TpbA is a dual specificity protein phosphatase from Pseudomonas aeruginosa. The site considered here spans a largely hydrophobic helix near its C-terminus and a neighboring group of loops rich in charged residues.

Target sequence: AETAAPRSPAWAQAVDPSINLYRMSPTLYRSALPNAQSVALLQRLQVKTVVSFIKDDDRAWLGQAPVRVVSLPTHADRVDDAEVLSVLRQLQAAEREGPVLMHCKHGNNRTGLFAAMYRIVVQGWDKQAALEEMQRGGFGDEDDMRDASAYVRGADVDGLRLAMANGECSPSRFALCHVREWMAQALDRP

The binder has 66 residues, forming two helices joined by an acidic loop.

Starting sequence: GVTEKQKDIIMVKLYILNKSRNRIKEPMNDDDDDDGEGPTESDKKARKALKIIDKLLAKLEKLYDQ

Folding the sequences together gives this model.
């Protein structure tokens, strides 16, 4: 029987399996929830910003480390396009100041969703390539990332890329951000 | 075709439904599926409601472009 194709060299590379830590690029890392023992490694990697998709306060394990904490609690089964664009923009902004770590609890569902969408929207990977990295990159079992896979499979890649490029809040004309603006202007009409 | 007044009514409905969708999403459990437990009964009801709302949003969006 044929074995699976070898791991792509473009996929995120393992740095510390104990916290599911992988390097996606020179400026972007992904992981599970780190712990106090992780701080020395993150300092050696020159991580300047930690972005969290869980409600827990990262300062608890970071202590006094000179690392900026960004809290963006999300739910992989309920994320929408506007949230994805917001997260991607915040990741890019943080990367301009130095390496960024993004994480959730286990590093495979919520984090996997945004990692895949970063590949697609920021780095221009096609959807299938991003899905293959998500599912085969060693981040966890496929069942643990079912919500992330569902979002990525259904994503309007062209719309998201255009919205990202144009500074739009969402590719959907009828997203709340657009409808809210319409409502504000409707209330001001004579 | 759909009149401008009818389009305004559809936009108000889209606003209300989008706000309802966000209200349903916010209190849902921060349950990461990593615990091995399935979603709570409250989460199951929320997912069902979100599915219905998304269907209604799609229908209204289509109607707007008539």
């Amino acid at each position: 029987a044929e074995t699976a194709a070898p791991r792509s060299p473009a996929w995120a590379q393992a740095v510390d399996p104990s916290i599911n830590l992988y390097r996606m690029s020179p400026t972007l890392y992904r992981s599970a929830l780190p712990n106090a023992q992780s701080v020395a490694l993150l300092q050696r990697l020159q991580v300047k910003t930690v972005v969290s998709f869980i409600k827990d306060d990262d300062r608890a394990w970071l202590g006094q480390a000179p690392v900026r904490v960004v809290s963006l609690p999300t739910h992989a089964d309920r994320v929408d396009d506007a949230e994805v664009l917001s997260v991607l923009r915040q990741l890019q902004a943080a990367e301009r100041e130095g390496p960024v770590l993004m994480h959730c609890k286990h590093g495979n569902n919520r984090t996997g969703l945004f990692a895949a969408m970063y590949r697609i929207v920021v780095q221009g990977w096609d959807k299938q390539a991003a899905l293959e990295e998500m599912q085969r990159g060693g981040f966890g079992d496929e069942d643990d990332m079912r919500d992330a896979s569902a979002y990525v499979r259904g994503a309007d890649v062209d719309g998201l890329r255009l919205a990202m490029a144009n500074g739009e809040c969402s590719p959907s004309r009828f997203a709340l951000c657009h409808v809210r603006e319409w409502m504000a202007q409707a209330l001001d009409r004579p | 075709g759909v009149t401008e007044k009818q389009k305004d009514i559809i936009m108000v409905k889209l606003y209300i439904l989008n706000k309802s969708r966000n209200r349903i999403k916010e209190p849902m459990n921060d349950d990461d599926d990593d615990d091995g437990e399935g979603p709570t009964e409250s989460d199951k009801k929320a997912r069902k409601a979100l599915k219905i709302i998304d269907k209604l949003l799609a229908k209204l969006e289509k109607l707007y472009d008539q």

All structures and binding outcomes here come from computation, not experiment. Each candidate changes the reference, meaning the best binder so far, and is judged against it.

## Candidate 1: Met28→Tyr

Binder Met28, late in the first helix, rests against target Arg78. With tyrosine there, predicted affinity is about the same, and the reference stands. The ring lies against target Lys55 and Pro73 instead, apparently an even trade.

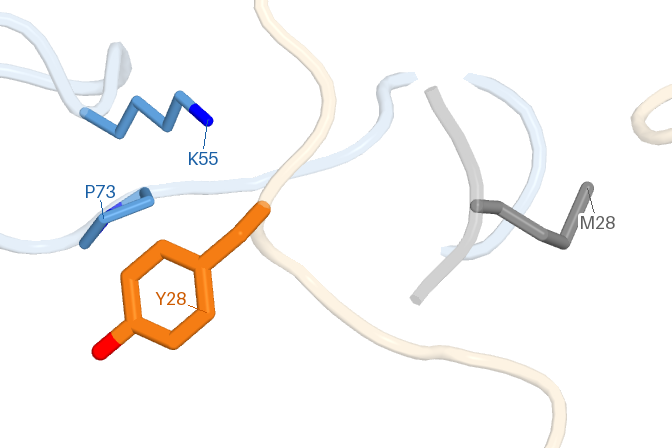
Met28→Tyr, with the old side chain in gray, the new one in orange, and target Lys55 and Pro73 in blue. Throughout, dashed lines are the polar contacts of just the one model drawn; the text goes by what most predictions agree on, which may be fewer bonds.

## Candidate 2: Met11→Asn, Val12→Arg, Asp32→Tyr

In the first helix, Met11 and Val12 together cover target Phe174, Val179, Trp182 and Met183, while the binder loop's Asp32 pairs with target Arg110. The candidate is far less likely to bind, by the model. No reliable complex emerges, plausibly because polar groups now face a hydrophobic surface.

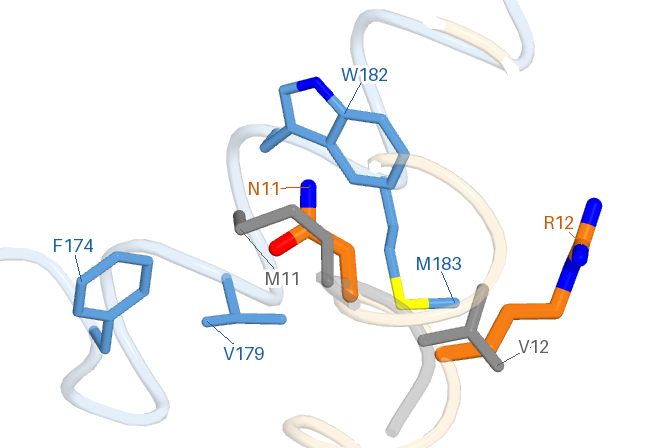
Met11→Asn and Val12→Arg beside target Phe174, Val179, Trp182 and Met183.

## Candidate 3: Asn18→Ile, Asp30→Ser, Tyr64→Thr

Asn18 hydrogen-bonds to the backbone of target Phe174, Asp30 pairs with target Arg110, and Tyr64, in the second helix, touches target Arg173 and Phe174. Predicted affinity is much lower, and the binder's placement is uncertain. Isoleucine's side chain cannot hydrogen-bond and threonine offers less surface than tyrosine, but no single cause is isolated.

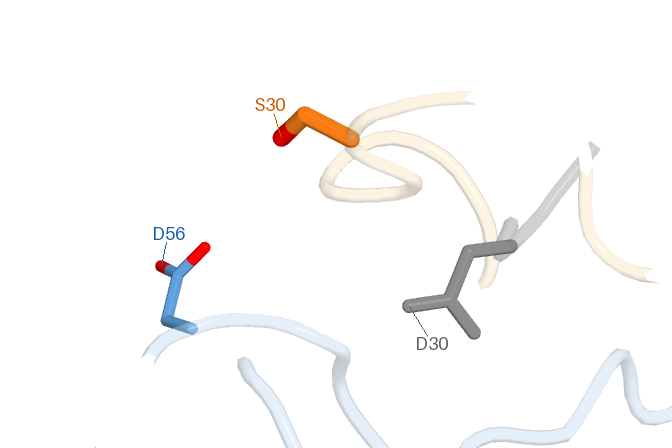
Asp30→Ser near target Asp56.

## Candidate 4: Met11→Phe, Tyr15→Gln, Asp32→Glu

Met11 sits on the target's hydrophobic helix, Tyr15 spans target Leu176, Val179, Arg180 and Met183, and Asp32 pairs with target Arg110. This combination is far inferior by the score and has no dependable pose. Glutamine may cover the helix poorly, and rigid phenylalanine may not fit where flexible methionine does.

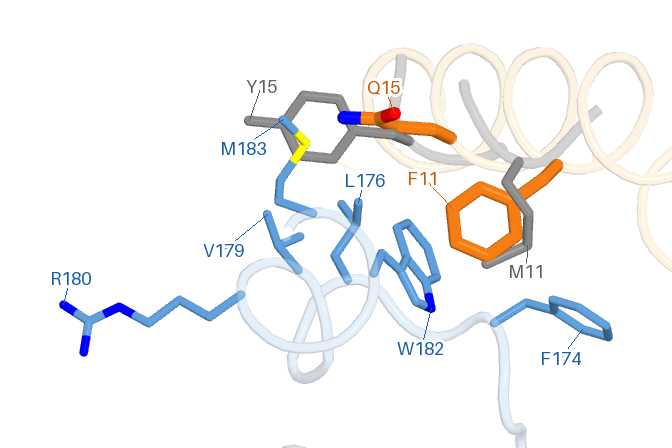
Tyr15→Gln and Met11→Phe with target Phe174, Leu176, Val179, Arg180, Trp182 and Met183.

## Candidate 5: Leu14→Phe, Asn18→Gln, Met28→Tyr

Leu14 touches target Phe174 and Val179, Asn18 meets target Leu176 and the Phe174 backbone, and Met28 contacts target Arg78. Predicted affinity is slightly higher, and all three changes enter the reference.

Phe14 keeps leucine's partners. Gln18 retains the hydrogen bond while also reaching target Ala175 and Val179. Tyr28 lies against target Lys55, Pro73 and His75, with a backbone hydrogen bond to that lysine. Since Met28→Tyr alone is neutral, fuller packing at binder positions 14 or 18 may explain the gain.

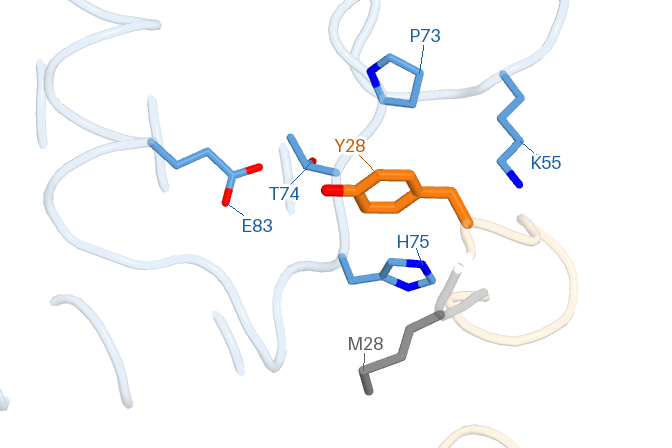
Met28→Tyr among target Lys55, Pro73, Thr74, His75 and Glu83.

## Candidate 6: Asp8→Tyr

Early in the first helix, Asp8 touches target Trp182 and forms a salt bridge with target Arg189. The model rates the tyrosine variant less likely to bind. Its ring contacts target Trp182 and Ala186, which apparently does not make up for the lost charge pair.

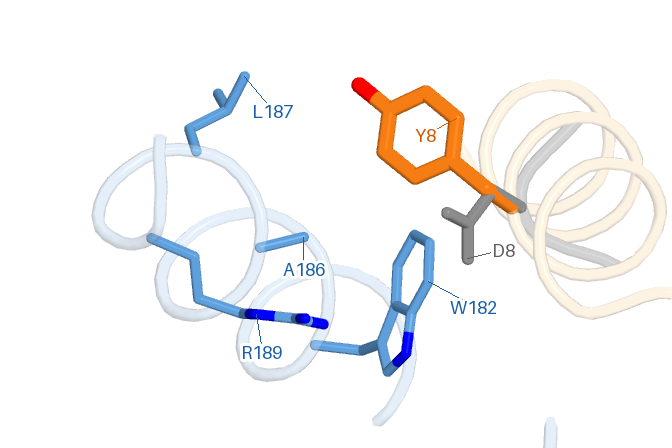
Asp8→Tyr beside target Trp182, Ala186, Leu187 and Arg189.

## Candidate 7: Arg21→Tyr, Asp35→Tyr, Arg47→His

Arg21, in the first helix, grazes target Asp80, and loop residue Asp35 grazes target Arg110. Arg47, in the second helix, pairs with target Asp77. By the score, the result is far inferior.

Tyr21 finds no lasting partner, while Tyr35 contacts target His106, Asn109 and Asp144 and hydrogen-bonds to target Arg110. His47 replaces the salt bridge with a hydrogen bond. Losing positive charge near the target's aspartates may outweigh the added contacts.

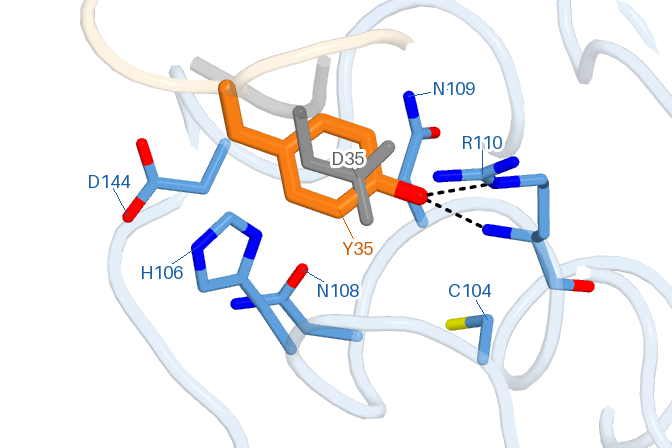
Asp35→Tyr amid target His106, Asn109, Arg110 and Asp144.

## Candidate 8: Asp30→Trp

At the end of the first helix, Asp30 now only brushes target Arg110. Tryptophan leaves predicted affinity essentially unchanged and is not kept. The binder shifts, and Trp30 meets target Lys55, Thr74, His75 and Arg78. These contacts do not explain why nothing is gained.

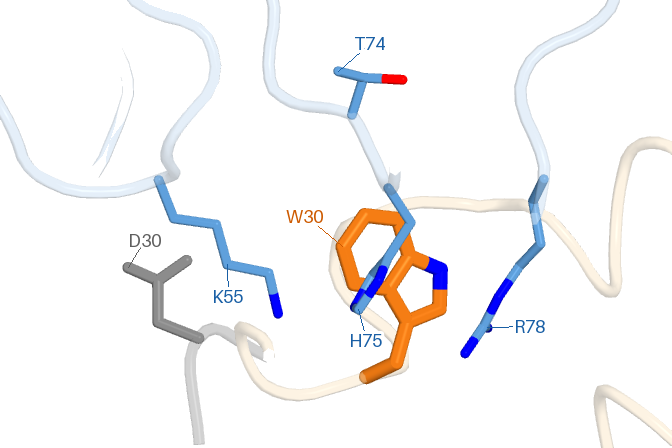
Asp30→Trp with target Lys55, Thr74, His75 and Arg78.

## Candidate 9: Pro27→Glu

Pro27, late in the first helix, makes glancing contact with target Lys55 and His75. The candidate is level with the reference by the score and is set aside. Although the pose moves, Glu27 has no consistent partner, suggesting that this side chain matters little.

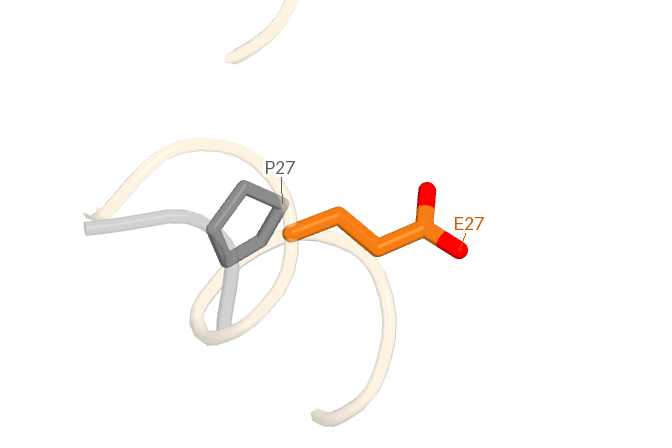
Pro27→Glu, with no target residue near enough to show.

## Candidate 10: Val12→Lys, Tyr28→Met, Arg47→Lys

Val12 touches target Trp182 and Met183, Tyr28 lies against target Lys55, Pro73 and His75, and Arg47 pairs with target Asp77. Predicted affinity is probably lower. In a shifted pose, Lys47 keeps the salt bridge and Met28 returns to target Arg78. Lys12 loses target Met183, so poorer hydrophobic coverage is one possible cost.

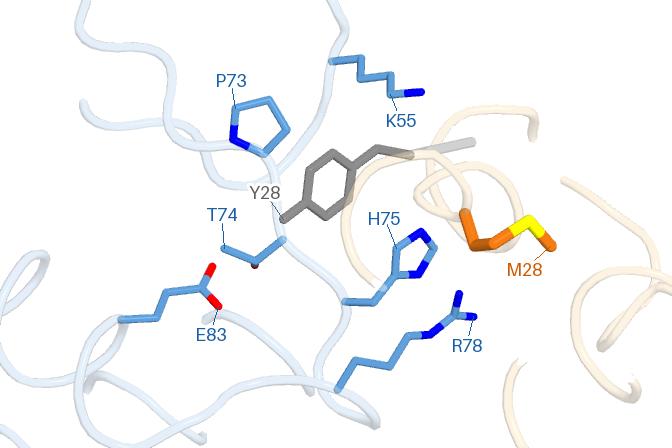
Tyr28→Met near target Lys55, Pro73, His75 and Arg78.

## Candidate 11: Met11→Ile, Tyr15→Val, Asp35→Ser

Met11 and Tyr15 cover the target's hydrophobic helix, whereas Asp35 scarcely reaches target Arg110. Binding becomes far less likely, by the model, which cannot place the binder with confidence. Isoleucine and valine are shorter and branch near the backbone, so hydrophobicity without reach and shape may be insufficient.

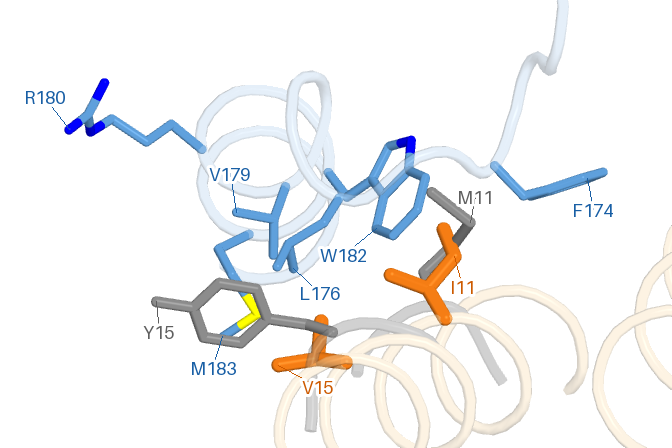
Tyr15→Val and Met11→Ile facing target Phe174, Leu176, Val179, Arg180, Trp182 and Met183.

## Candidate 12: Val12→Met, Gln18→Phe, Gly36→Asn

Val12 contacts target Trp182 and Met183, Gln18 hydrogen-bonds to the target's Phe174 backbone, and loop residue Gly36 skims target Arg146. Predicted affinity is far lower, with no trustworthy pose. Phenylalanine adds bulk and cannot supply the hydrogen bond, a plausible cause, though the other changes may contribute.

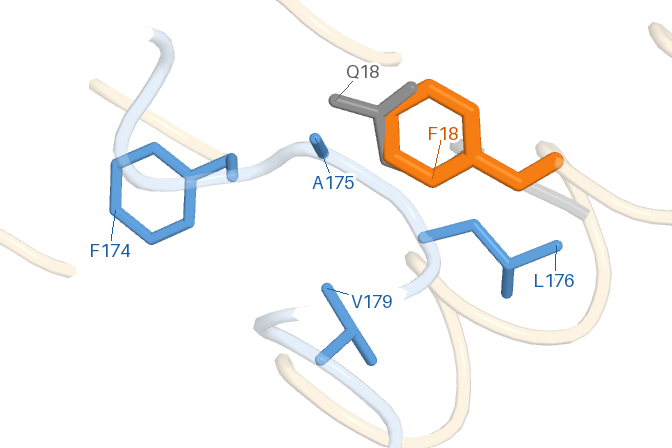
Gln18→Phe beside target Phe174, Ala175, Leu176 and Val179.

## Candidate 13: Asp33→Met

Asp33, in the binder's loop, has no regular target partner. Methionine is comparable by the score, so the reference stays. It reaches target Ile54, Lys55 and His75, but the cost of ordering a flexible loop may cancel that benefit.

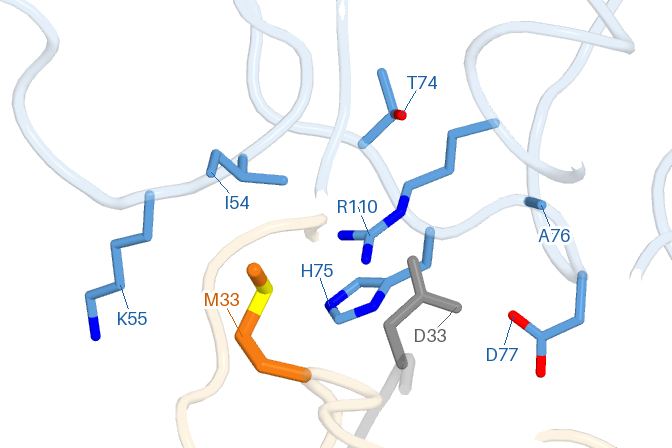
Asp33→Met with nearby target residues, including Ile54, Lys55 and His75.

## Candidate 14: Asp8→Ala

Binder Asp8 lies against target Trp182 and pairs with target Arg189. With alanine, predicted affinity is lower. The tryptophan contact survives, but the salt bridge does not. Both a large and a small neutral replacement fall short, which points to the charge as the useful feature.

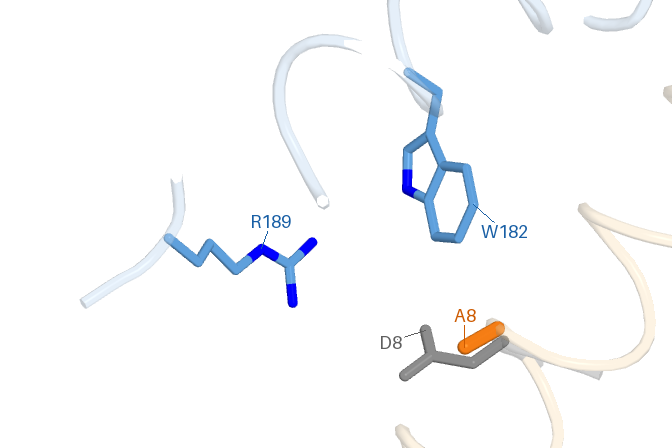
Asp8→Ala beside target Trp182 and Arg189.

## Candidate 15: Asp30→Lys, Asp31→Ser, Asp33→Ser

Where the first helix enters the loop, Asp30 lightly touches target Arg110, while binder Asp31 and Asp33 lack stable partners. The candidate is superior by the score and becomes the reference.

The pose shifts: Lys30 meets target Pro73, the serines make only marginal contact, and binder Tyr28 and Asn29 gain hydrogen bonds to target Asp77 and Glu83, respectively. Thinning the crowded negative charge may let this segment settle better, although no one change can take the credit.

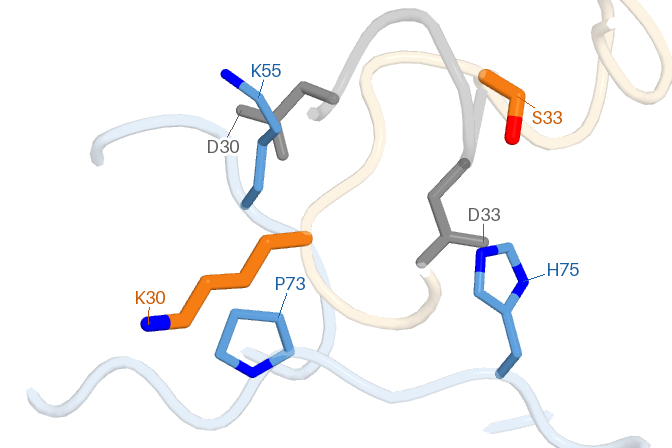
Asp30→Lys and Asp33→Ser near target Lys55, Pro73 and His75.

## Candidate 16: Asn29→Ser, Leu50→Asp, Asp54→Tyr

Asn29 hydrogen-bonds to target Glu83 and the His75 backbone. In the binder's second helix, Leu50 leans on target Arg78 and Asp54 forms a salt bridge with it. The model finds this variant much less likely to bind and gives no reliable arrangement. Serine may be too short for asparagine's bonds, while the other changes may loosen the hold on the arginine.

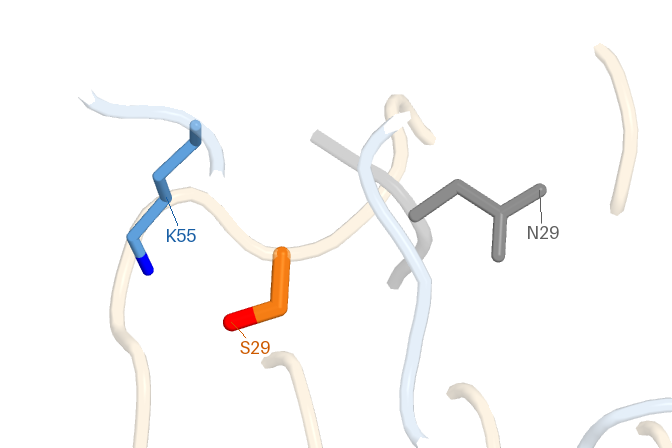
Asn29→Ser near target Lys55.

## Candidate 17: Lys51→Asp

Lys51, in the second helix, just reaches target Arg78. Predicted affinity is higher with aspartate, and the change is kept. Asp51 forms a salt bridge with that arginine, and binder Arg47 gains a backbone hydrogen bond to it. Replacing a like charge with an opposite one probably explains the improvement.

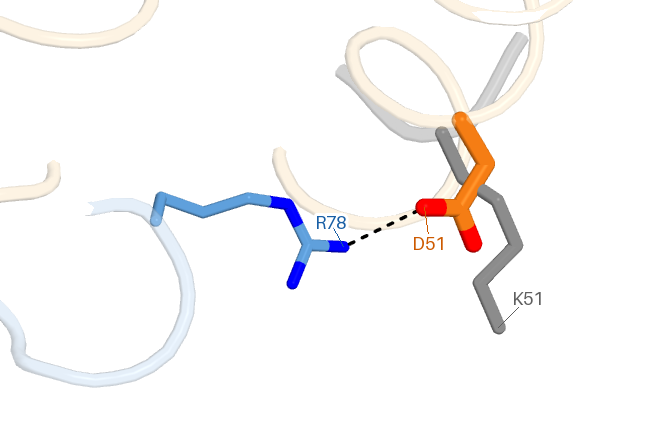
Lys51→Asp beside target Arg78.

## What the predictions favor

Candidate 17 is the best design overall, far superior to the start by the score. It carries Leu14→Phe, Asn18→Gln, Met28→Tyr, Asp30→Lys, Asp31→Ser, Asp33→Ser and Lys51→Asp.

Final sequence: GVTEKQKDIIMVKFYILQKSRNRIKEPYNKSDSDDGEGPTESDKKARKALDIIDKLLAKLEKLYDQ

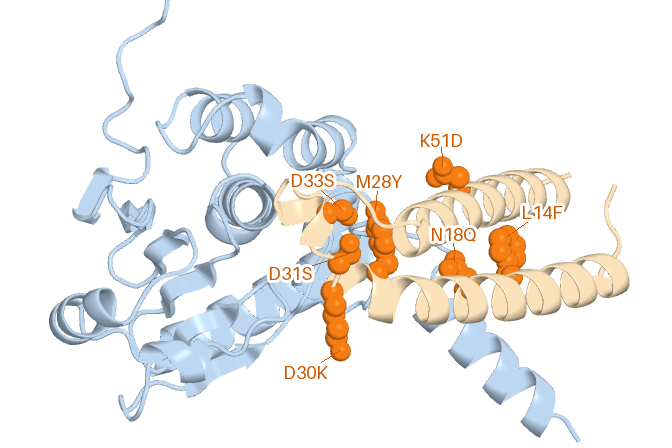
The final complex, with the target in pale blue, the binder in pale orange, and side chains that differ from the start as orange spheres.

Against the target's hydrophobic surface from Phe174 to Met183, the predictions favor binder Met11, Val12, Phe14 and Tyr15, together with an amide at position 18 that hydrogen-bonds to the target backbone. Against the target's loops, they favor hydrogen-bonding side chains at binder positions 28 and 29, followed by a less acidic stretch. These preferences rest mainly on grouped changes.

The clearest single-position evidence supports acidic residues at binder positions 8 and 51, facing target Arg189 and Arg78. The favored design also keeps Leu50 against target Arg78, and positive charges at positions 21, 25 and 47 near target Asp77, Asp80 and Glu83.

The predictions argue against removing these charge pairs, placing polar or shorter side chains on the hydrophobic face, or counting on bulky residues in and near the binder's loop, where extra contacts alone bring no computed gain.